Q: The target is a gamma-glutamylcyclotransferase family protein from Streptomycetaceae.

Target sequence: MQTTDRQLPVFVYGTLRSGQGNYRHILAGHTTSERPAVLHGYKLLDSGVPFAVTGEGHRVVGEVMDVESSTWAEVLYRLDGLEGYHGREDNSLYVRAVRRVELADGSEIDAYVYLASQSTLSGRWLTRAPEVPGGDWLAAHAA

Starting minibinder sequence: MSEEEREERREALEDFLRALGLLAKRIASKIRIAREKGMSPEEAIEFMRESFRLLGAIIRAYLNA

Folding the sequences together gives this model.
């Protein structure tokens, strides 16, 4: 049971980034570090919430969240709940996967990432959504 | 209306209903979080704002099919 949910950092690229609404409700107070990072080979689509989808030559700008071990299981449960991930591709808006992400110093680490599910990728509401400029949700939505 | 047009409308409705189902699961999960954290109704509505925008995208996709 625990081996399928082993602790890794979480790469976030939207409303879970530092200072954003879902960060405040789910991550704040549980992270030991929050580091700028980039996910290569993906782009963001904007359907009111961001969806990372494959995109050769693109990148997604985000942050790696290291969660304290004592609350890891609780935090992961809430992240999965927020993203609608229930362990099934056909029954979720997002799926949780492991991808390599690049830190500011150029090093790469494995992190959990929430990506558009196959059910989401087949929907016109996503495939017709505009791309987020530069794959940077915060920059695109700065007021 | 042609048989092709009828089939396209059926497929668009099925896509819409599937998308609503996915959104409903997200909203259910978020309302559970909101209750666990003791959010006020106004806080909870703000917490749901992005889901409302997603609903808008789903509606536009259906009506433009």
């Amino acid at each position: 049971m625990q081996t399928t949910d082993r602790q890794l950092p979480v790469f976030v690229y939207g409303t879970l980034r530092s200072g954003q609404g879902n960060y405040r409700h789910i991550l704040a107070g549980h992270t030991t570090s929050e580091r700028p990072a980039v996910l290569h080979g993906y782009k963001l689509l904007d359907s009111g919430v961001p969806f990372a989808v494959t995109g050769e030559g693109h990148r997604v700008v985000g942050e790696v969240m290291d969660v304290e071990s004592s609350t890891w299981a609780e935090v992961l449960y809430r992240l999965d709940g927020l993203e609608g991930y229930h362990g099934r591709e056909d029954n979720s808006l997002y799926v949780r996967a492991v991808r390599r992400v690049e830190l500011a110093d150029g090093s790469e680490i494995d992190a959990y990432v929430y990506l558009a599910s196959q059910s989401t990728l087949s929907g016109r509401w996503l495939t017709r959504a505009p791309e987020v400029p530069g794959g940077d949700w915060l920059a695109a939505h700065a007021a | 209306m042609s048989e092709e047009e009828r089939e396209e409308r059926r497929e668009a409705l099925e896509d819409f209903l599937r998308a609503l189902g996915l959104l409903a699961k997200r909203i259910a999960s978020k309302i559970r979080i909101a209750r666990e954290k003791g959010m006020s109704p106004e806080e909870a509505i703000e917490f749901m704002r992005e889901s409302f925008r997603l609903l808008g995208a789903i509606i536009r996709a259906y009506l433009n099919a």

A: Every structure and binding outcome discussed here is a computer prediction rather than a measurement.

Q: The first variant changes the binder from K to Q at position 30, in helix 1, where the lysine rests against target L82. What happens?

A: It is predicted to bind better and becomes the baseline. The glutamine stays against L82 and adds a hydrogen bond to its backbone. Binder R26 also gains a hydrogen bond to the backbone of target E83, and binder E11 a salt bridge with target R124. A neutral amide probably suits this stretch of backbone better than the longer, charged lysine.

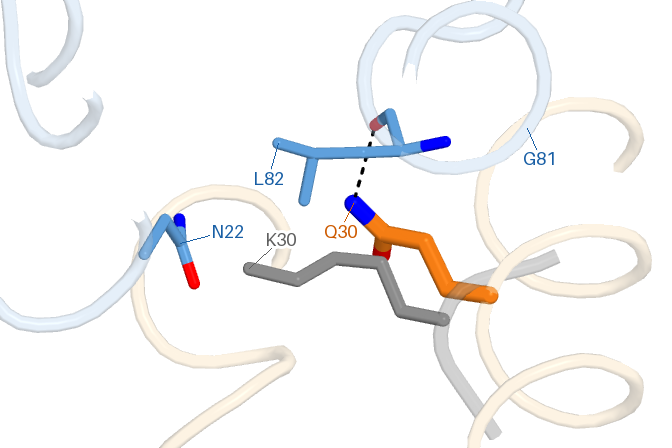
K to Q at position 30, with the old side chain gray, the new one orange, and target N22, G81 and L82 blue. The close-ups each come from a single predicted structure, whose polar contacts are dashed; the text counts only contacts that most of the models share.

Q: In helix 2, binder L54 touches target F51, L93 and W125. What about L to E at position 54?

A: Predicted binding is far worse, so leucine stays. The glutamate hydrogen-bonds to target S47 and W125 but loses L93. Those bonds probably cannot repay the cost of burying a charge among hydrophobic side chains.

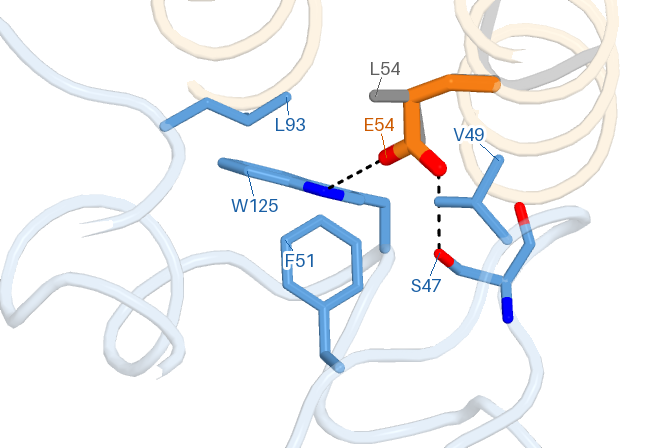
L to E at position 54, with target S47, V49, F51, L93 and W125.

Q: Further along that helix, isoleucine lies against target W125. How does I to M at position 58 fare?

A: It is predicted to bind about as well, and the baseline stands. Methionine also reaches W125, which suggests that the ring accepts different hydrophobic shapes here.

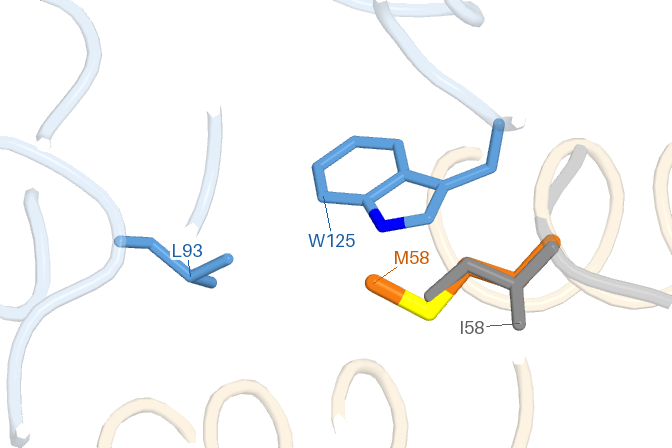
I to M at position 58, with target L93 and W125.

Q: Binder E36, in helix 1, lies against target Y77 and hydrogen-bonds to it. What does E to L at position 36 do?

A: This variant is predicted to bind worse and is dropped. Leucine only grazes Y77, and binder R26 loses its bond to the target E83 backbone. The polar link to the tyrosine may help seat this end of the helix.

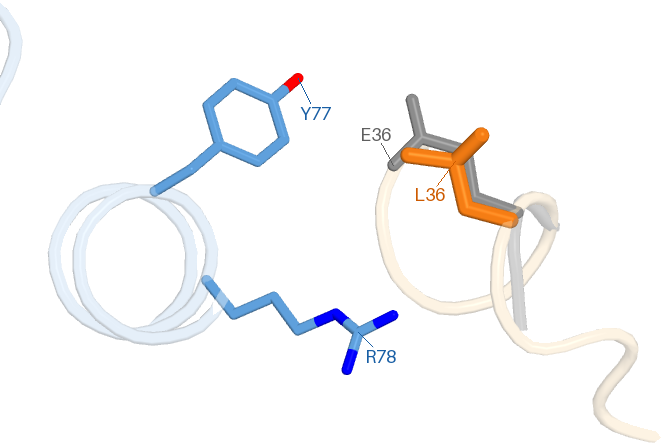
E to L at position 36, with target Y77 and R78.

Q: Suppose E to W at position 36 comes with I to M at position 58, altering the same contacts with target Y77 and W125?

A: The pair is predicted to bind worse, and neither is kept. Tryptophan leans on target R78 instead of Y77, methionine stays on W125, and binder R26, S29 and Q30 each lose a bond to the target backbone. Since the methionine alone made little difference, tryptophan is the likelier cause.

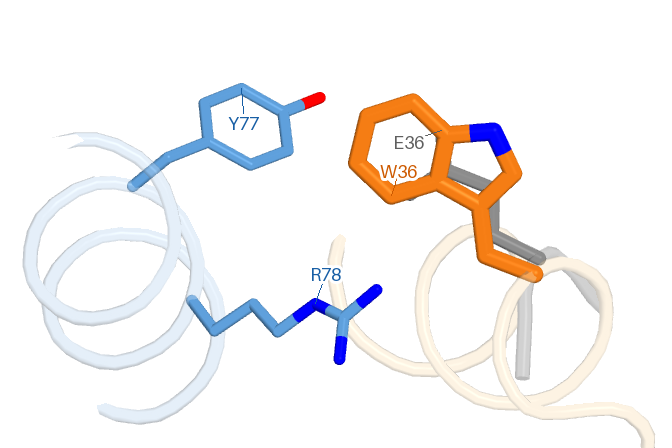
E to W at position 36, with target Y77 and R78.

Q: Binder R32 in helix 1 hydrogen-bonds to target Y77, while E46 in helix 2 just brushes target H25. What about R to H at position 32 with E to P at position 46?

A: Binding is predicted to be worse, so the baseline holds. Histidine still bonds to Y77, proline has no consistent partner, and bonds to the backbone of target G81 and E83 disappear. Proline may disturb its helix, but the two substitutions cannot be separated here.

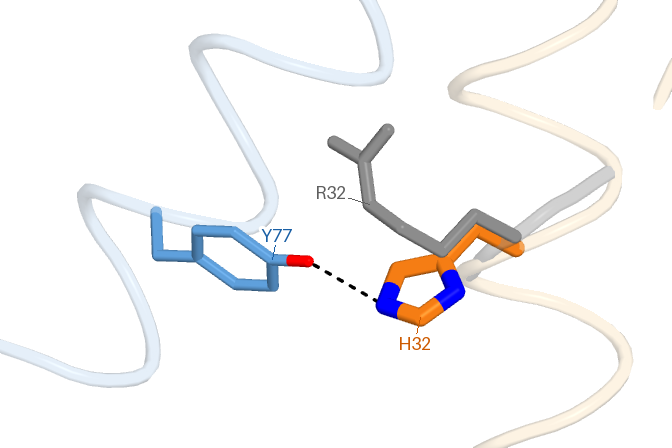
R to H at position 32, with target Y77.

Q: In helix 2, binder A57 meets target S47, and I58 meets target W125. What comes of A to V at position 57 plus I to L at position 58?

A: Together they are predicted to bind better, and both enter the baseline. Each keeps its partner, while binder R53 gains a hydrogen bond to the backbone of target G48 and binder L54 loses touch with target F51. The new shapes may fit more snugly, though neither can be credited alone.

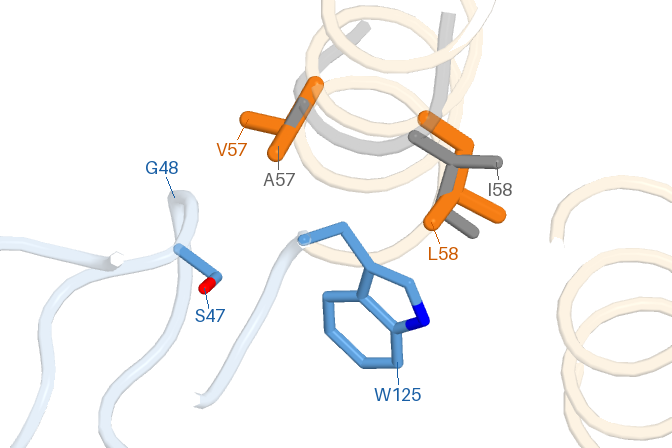
A to V at position 57 and I to L at position 58, with target S47, G48 and W125.

Q: And K to R at position 25, in helix 1, where the lysine lies along target loop residues H86 and N91?

A: Predicted binding hardly moves, so lysine remains. The arginine keeps both neighbours and adds a backbone hydrogen bond with H86. Either long, positive side chain seems to serve.

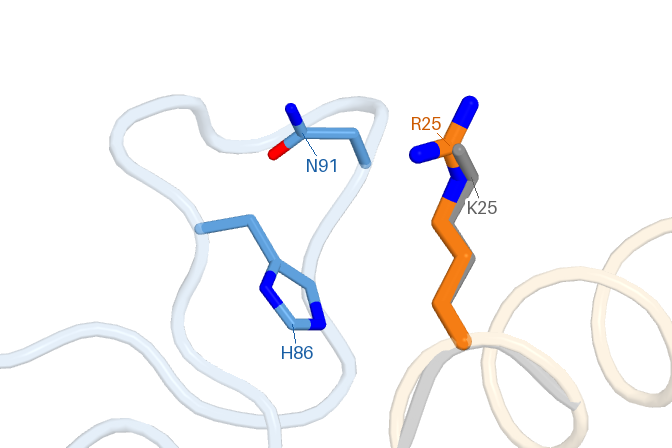
K to R at position 25, with target H86 and N91.

Q: Binder K37, in helix 1, bonds to the backbone of target H25 and sits against the similarly charged target R78. How does K to T at position 37 do?

A: It comes out about level in predicted binding and is not adopted. Threonine loses H25 and scarcely reaches R78. Relief from repulsion may offset the lost bond.

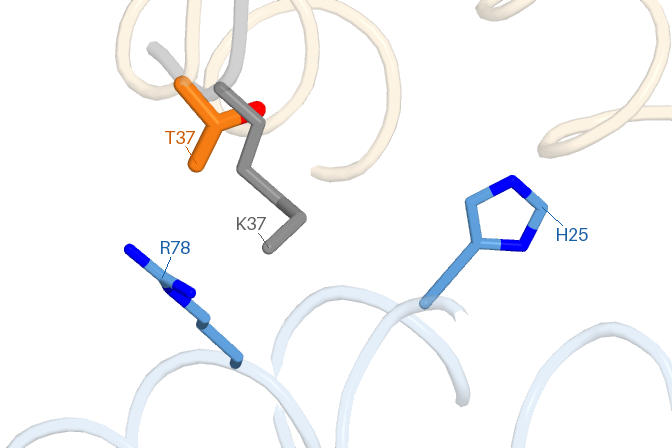
K to T at position 37, with target H25 and R78.

Q: What about R to V at position 32 alone, replacing the arginine that hydrogen-bonds to target Y77?

A: The prediction is essentially unchanged, and so is the baseline. Valine makes only glancing contact with Y77, so that bond appears dispensable. This casts more suspicion on the proline in the earlier pair, without proving it responsible.

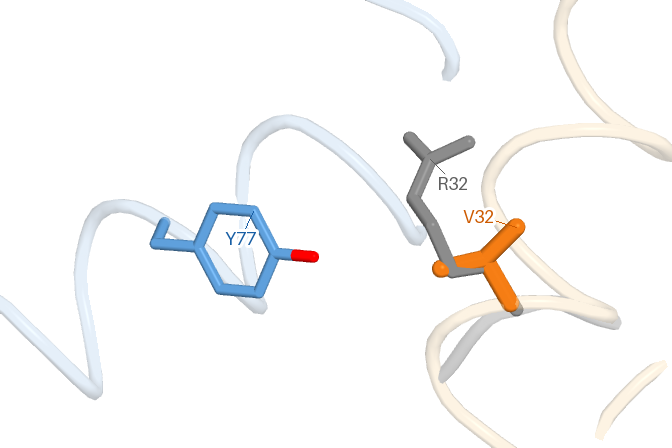
R to V at position 32, with target Y77.

Q: Binder Q30 bonds to the target backbone at L82, and K37 does so at H25. What if Q to K at position 30 accompanies K to L at position 37?

A: This variant is predicted to bind about the same, and neither substitution is carried forward. Lysine touches L82 and leucine touches target R78, but both bonds vanish, along with binder R26's bond to the target E83 backbone. Removing the positive charge beside R78 might compensate, though the contacts do not settle it.

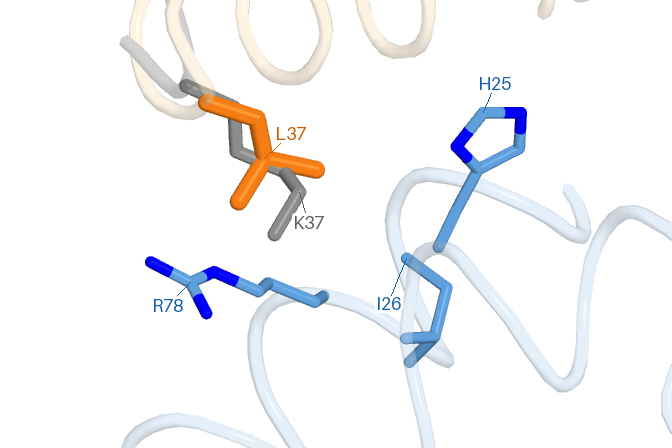
K to L at position 37, with target H25, I26 and R78.

Q: Binder D15, in helix 1, skims target S122 through W125. What follows from D to E at position 15?

A: There is no clear change in predicted binding, so aspartate stays. The longer glutamate forms a salt bridge with target R124 and a hydrogen bond to its backbone. Competition from water may leave such links with little net value.

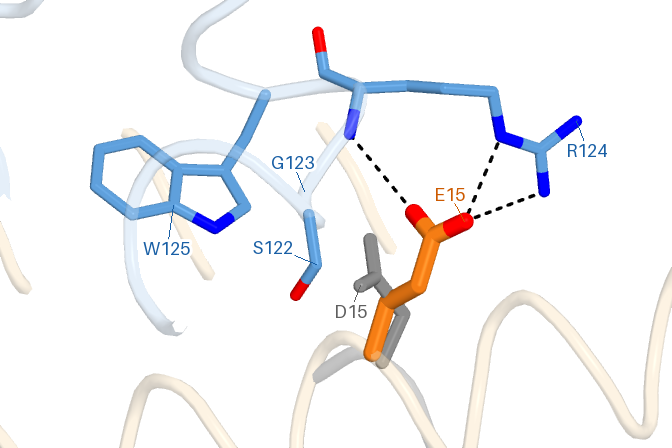
D to E at position 15, with target S122, G123, R124 and W125.

Q: What does Q to K at position 30 do by itself, given the glutamine's bond to the target L82 backbone?

A: It is predicted to bind worse, and glutamine is retained. Lysine touches L82 without bonding, and binder R26 again loses the target E83 backbone, although binder E36 gains a salt bridge with target R78. This agrees with the first variant and suggests that leucine at position 37 masked the cost in the paired one.

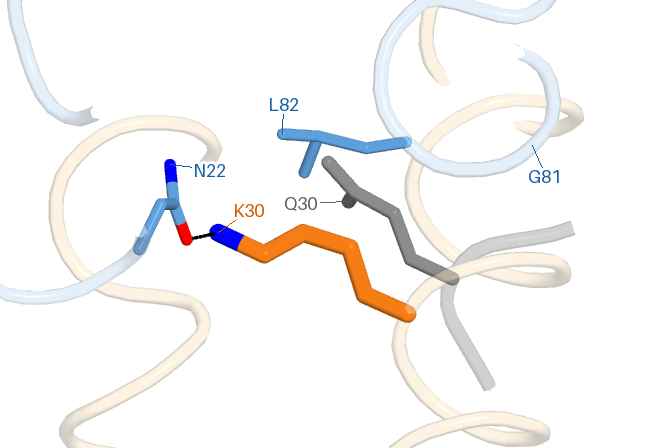
Q to K at position 30, with target N22, G81 and L82.

Q: M39, in the binder's loop, touches target H25, and F47 in helix 2 nestles among target N22, H25 and L82. What about M to Q at position 39 with F to L at position 47?

A: Worse binding is predicted, so both are set aside. Glutamine adds a hydrogen bond to H25, but leucine retains only H25 from the ring's contacts. Losing the broad aromatic surface is a plausible cause, though neither substitution is isolated.

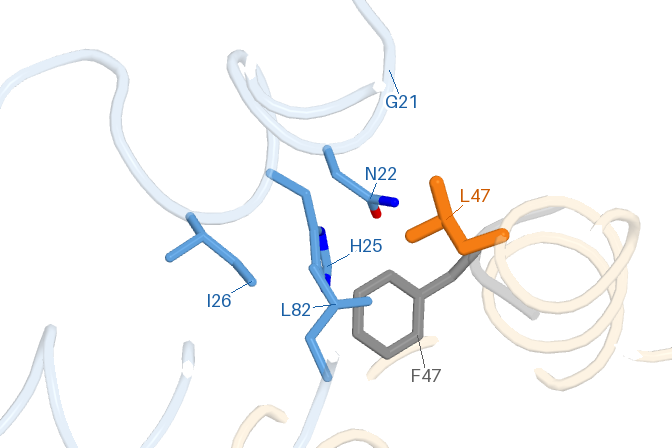
F to L at position 47, with target G21, N22, H25, I26 and L82.

Q: Binder I33 in helix 1 rests on target R78 and G81. Binder E50 in helix 2 bonds to target T15 and touches V49. How do I to D at position 33 and E to W at position 50 fare together?

A: They are predicted to bind far worse and are discarded. Aspartate forms a salt bridge with R78 but leaves G81, while tryptophan contacts T15 and V49 without the bond. Binder R26, S29 and Q30 all lose bonds to the target backbone. Either the new charge or the added bulk could be unseating helix 1.

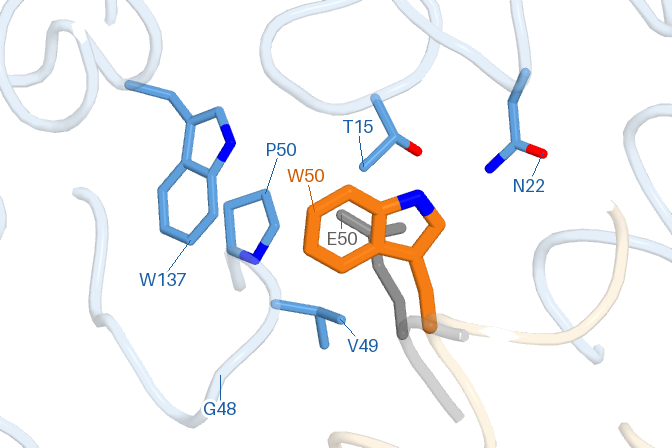
E to W at position 50, with target T15, N22, G48, V49, P50 and W137.

Q: And E to G at position 50, removing that same side chain from target T15 and V49?

A: This is predicted to bind better and becomes the baseline. Glycine loses T15 and hardly meets V49, while binder K25 gains a backbone hydrogen bond with target H86. The local contacts do not explain the gain. Perhaps glutamate's size or charge costs more than its bond returns.

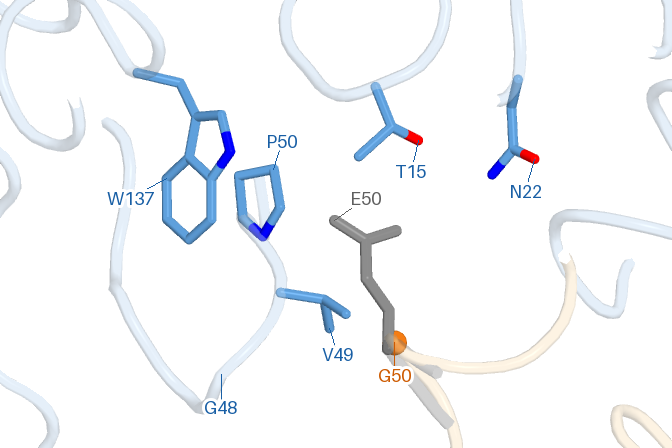
E to G at position 50, with target T15, N22, G48, V49, P50 and W137.

Q: Which design comes out best overall?

A: The one combining K to Q at position 30, E to G at position 50, A to V at position 57 and I to L at position 58. It is predicted to bind far better than the start, with a confidently modelled interface.

Its sequence: MSEEEREERREALEDFLRALGLLAKRIASQIRIAREKGMSPEEAIEFMRGSFRLLGVLIRAYLNA

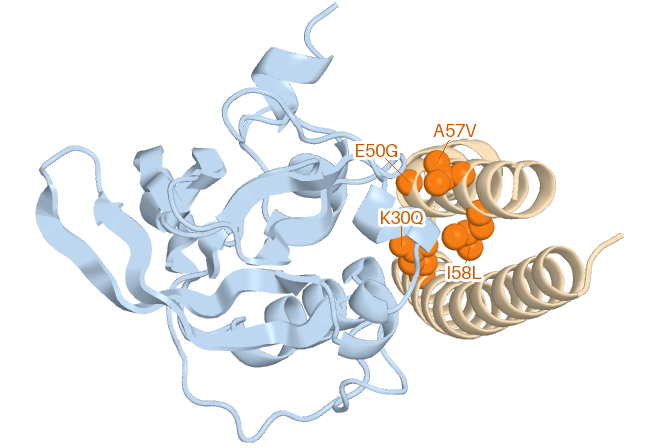
The final complex, with the target pale blue, the binder pale orange and the side chains that differ from the start as orange spheres.

Q: So what does this target want from a binder?

A: The predictions favor polar side chains on helix 1 that bond to the target backbone from G81 to E83, namely R26, S29 and Q30, along with E36 reaching target Y77. On helix 2 they favor a hydrophobic face, with L54 against target L93 and W125, and V57 and L58 together against target S47 and W125. Glycine is preferred to glutamate at position 50. Binder I33 and F47 look worth keeping, though that evidence comes from paired substitutions.

Binder positions 15, 25, 32 and 37 appear more tolerant. The predictions argue against a negative charge at 54, leucine or tryptophan at 36, lysine on its own at 30, and possibly proline at 46. An extra hydrogen bond or salt bridge does not by itself ensure better predicted binding.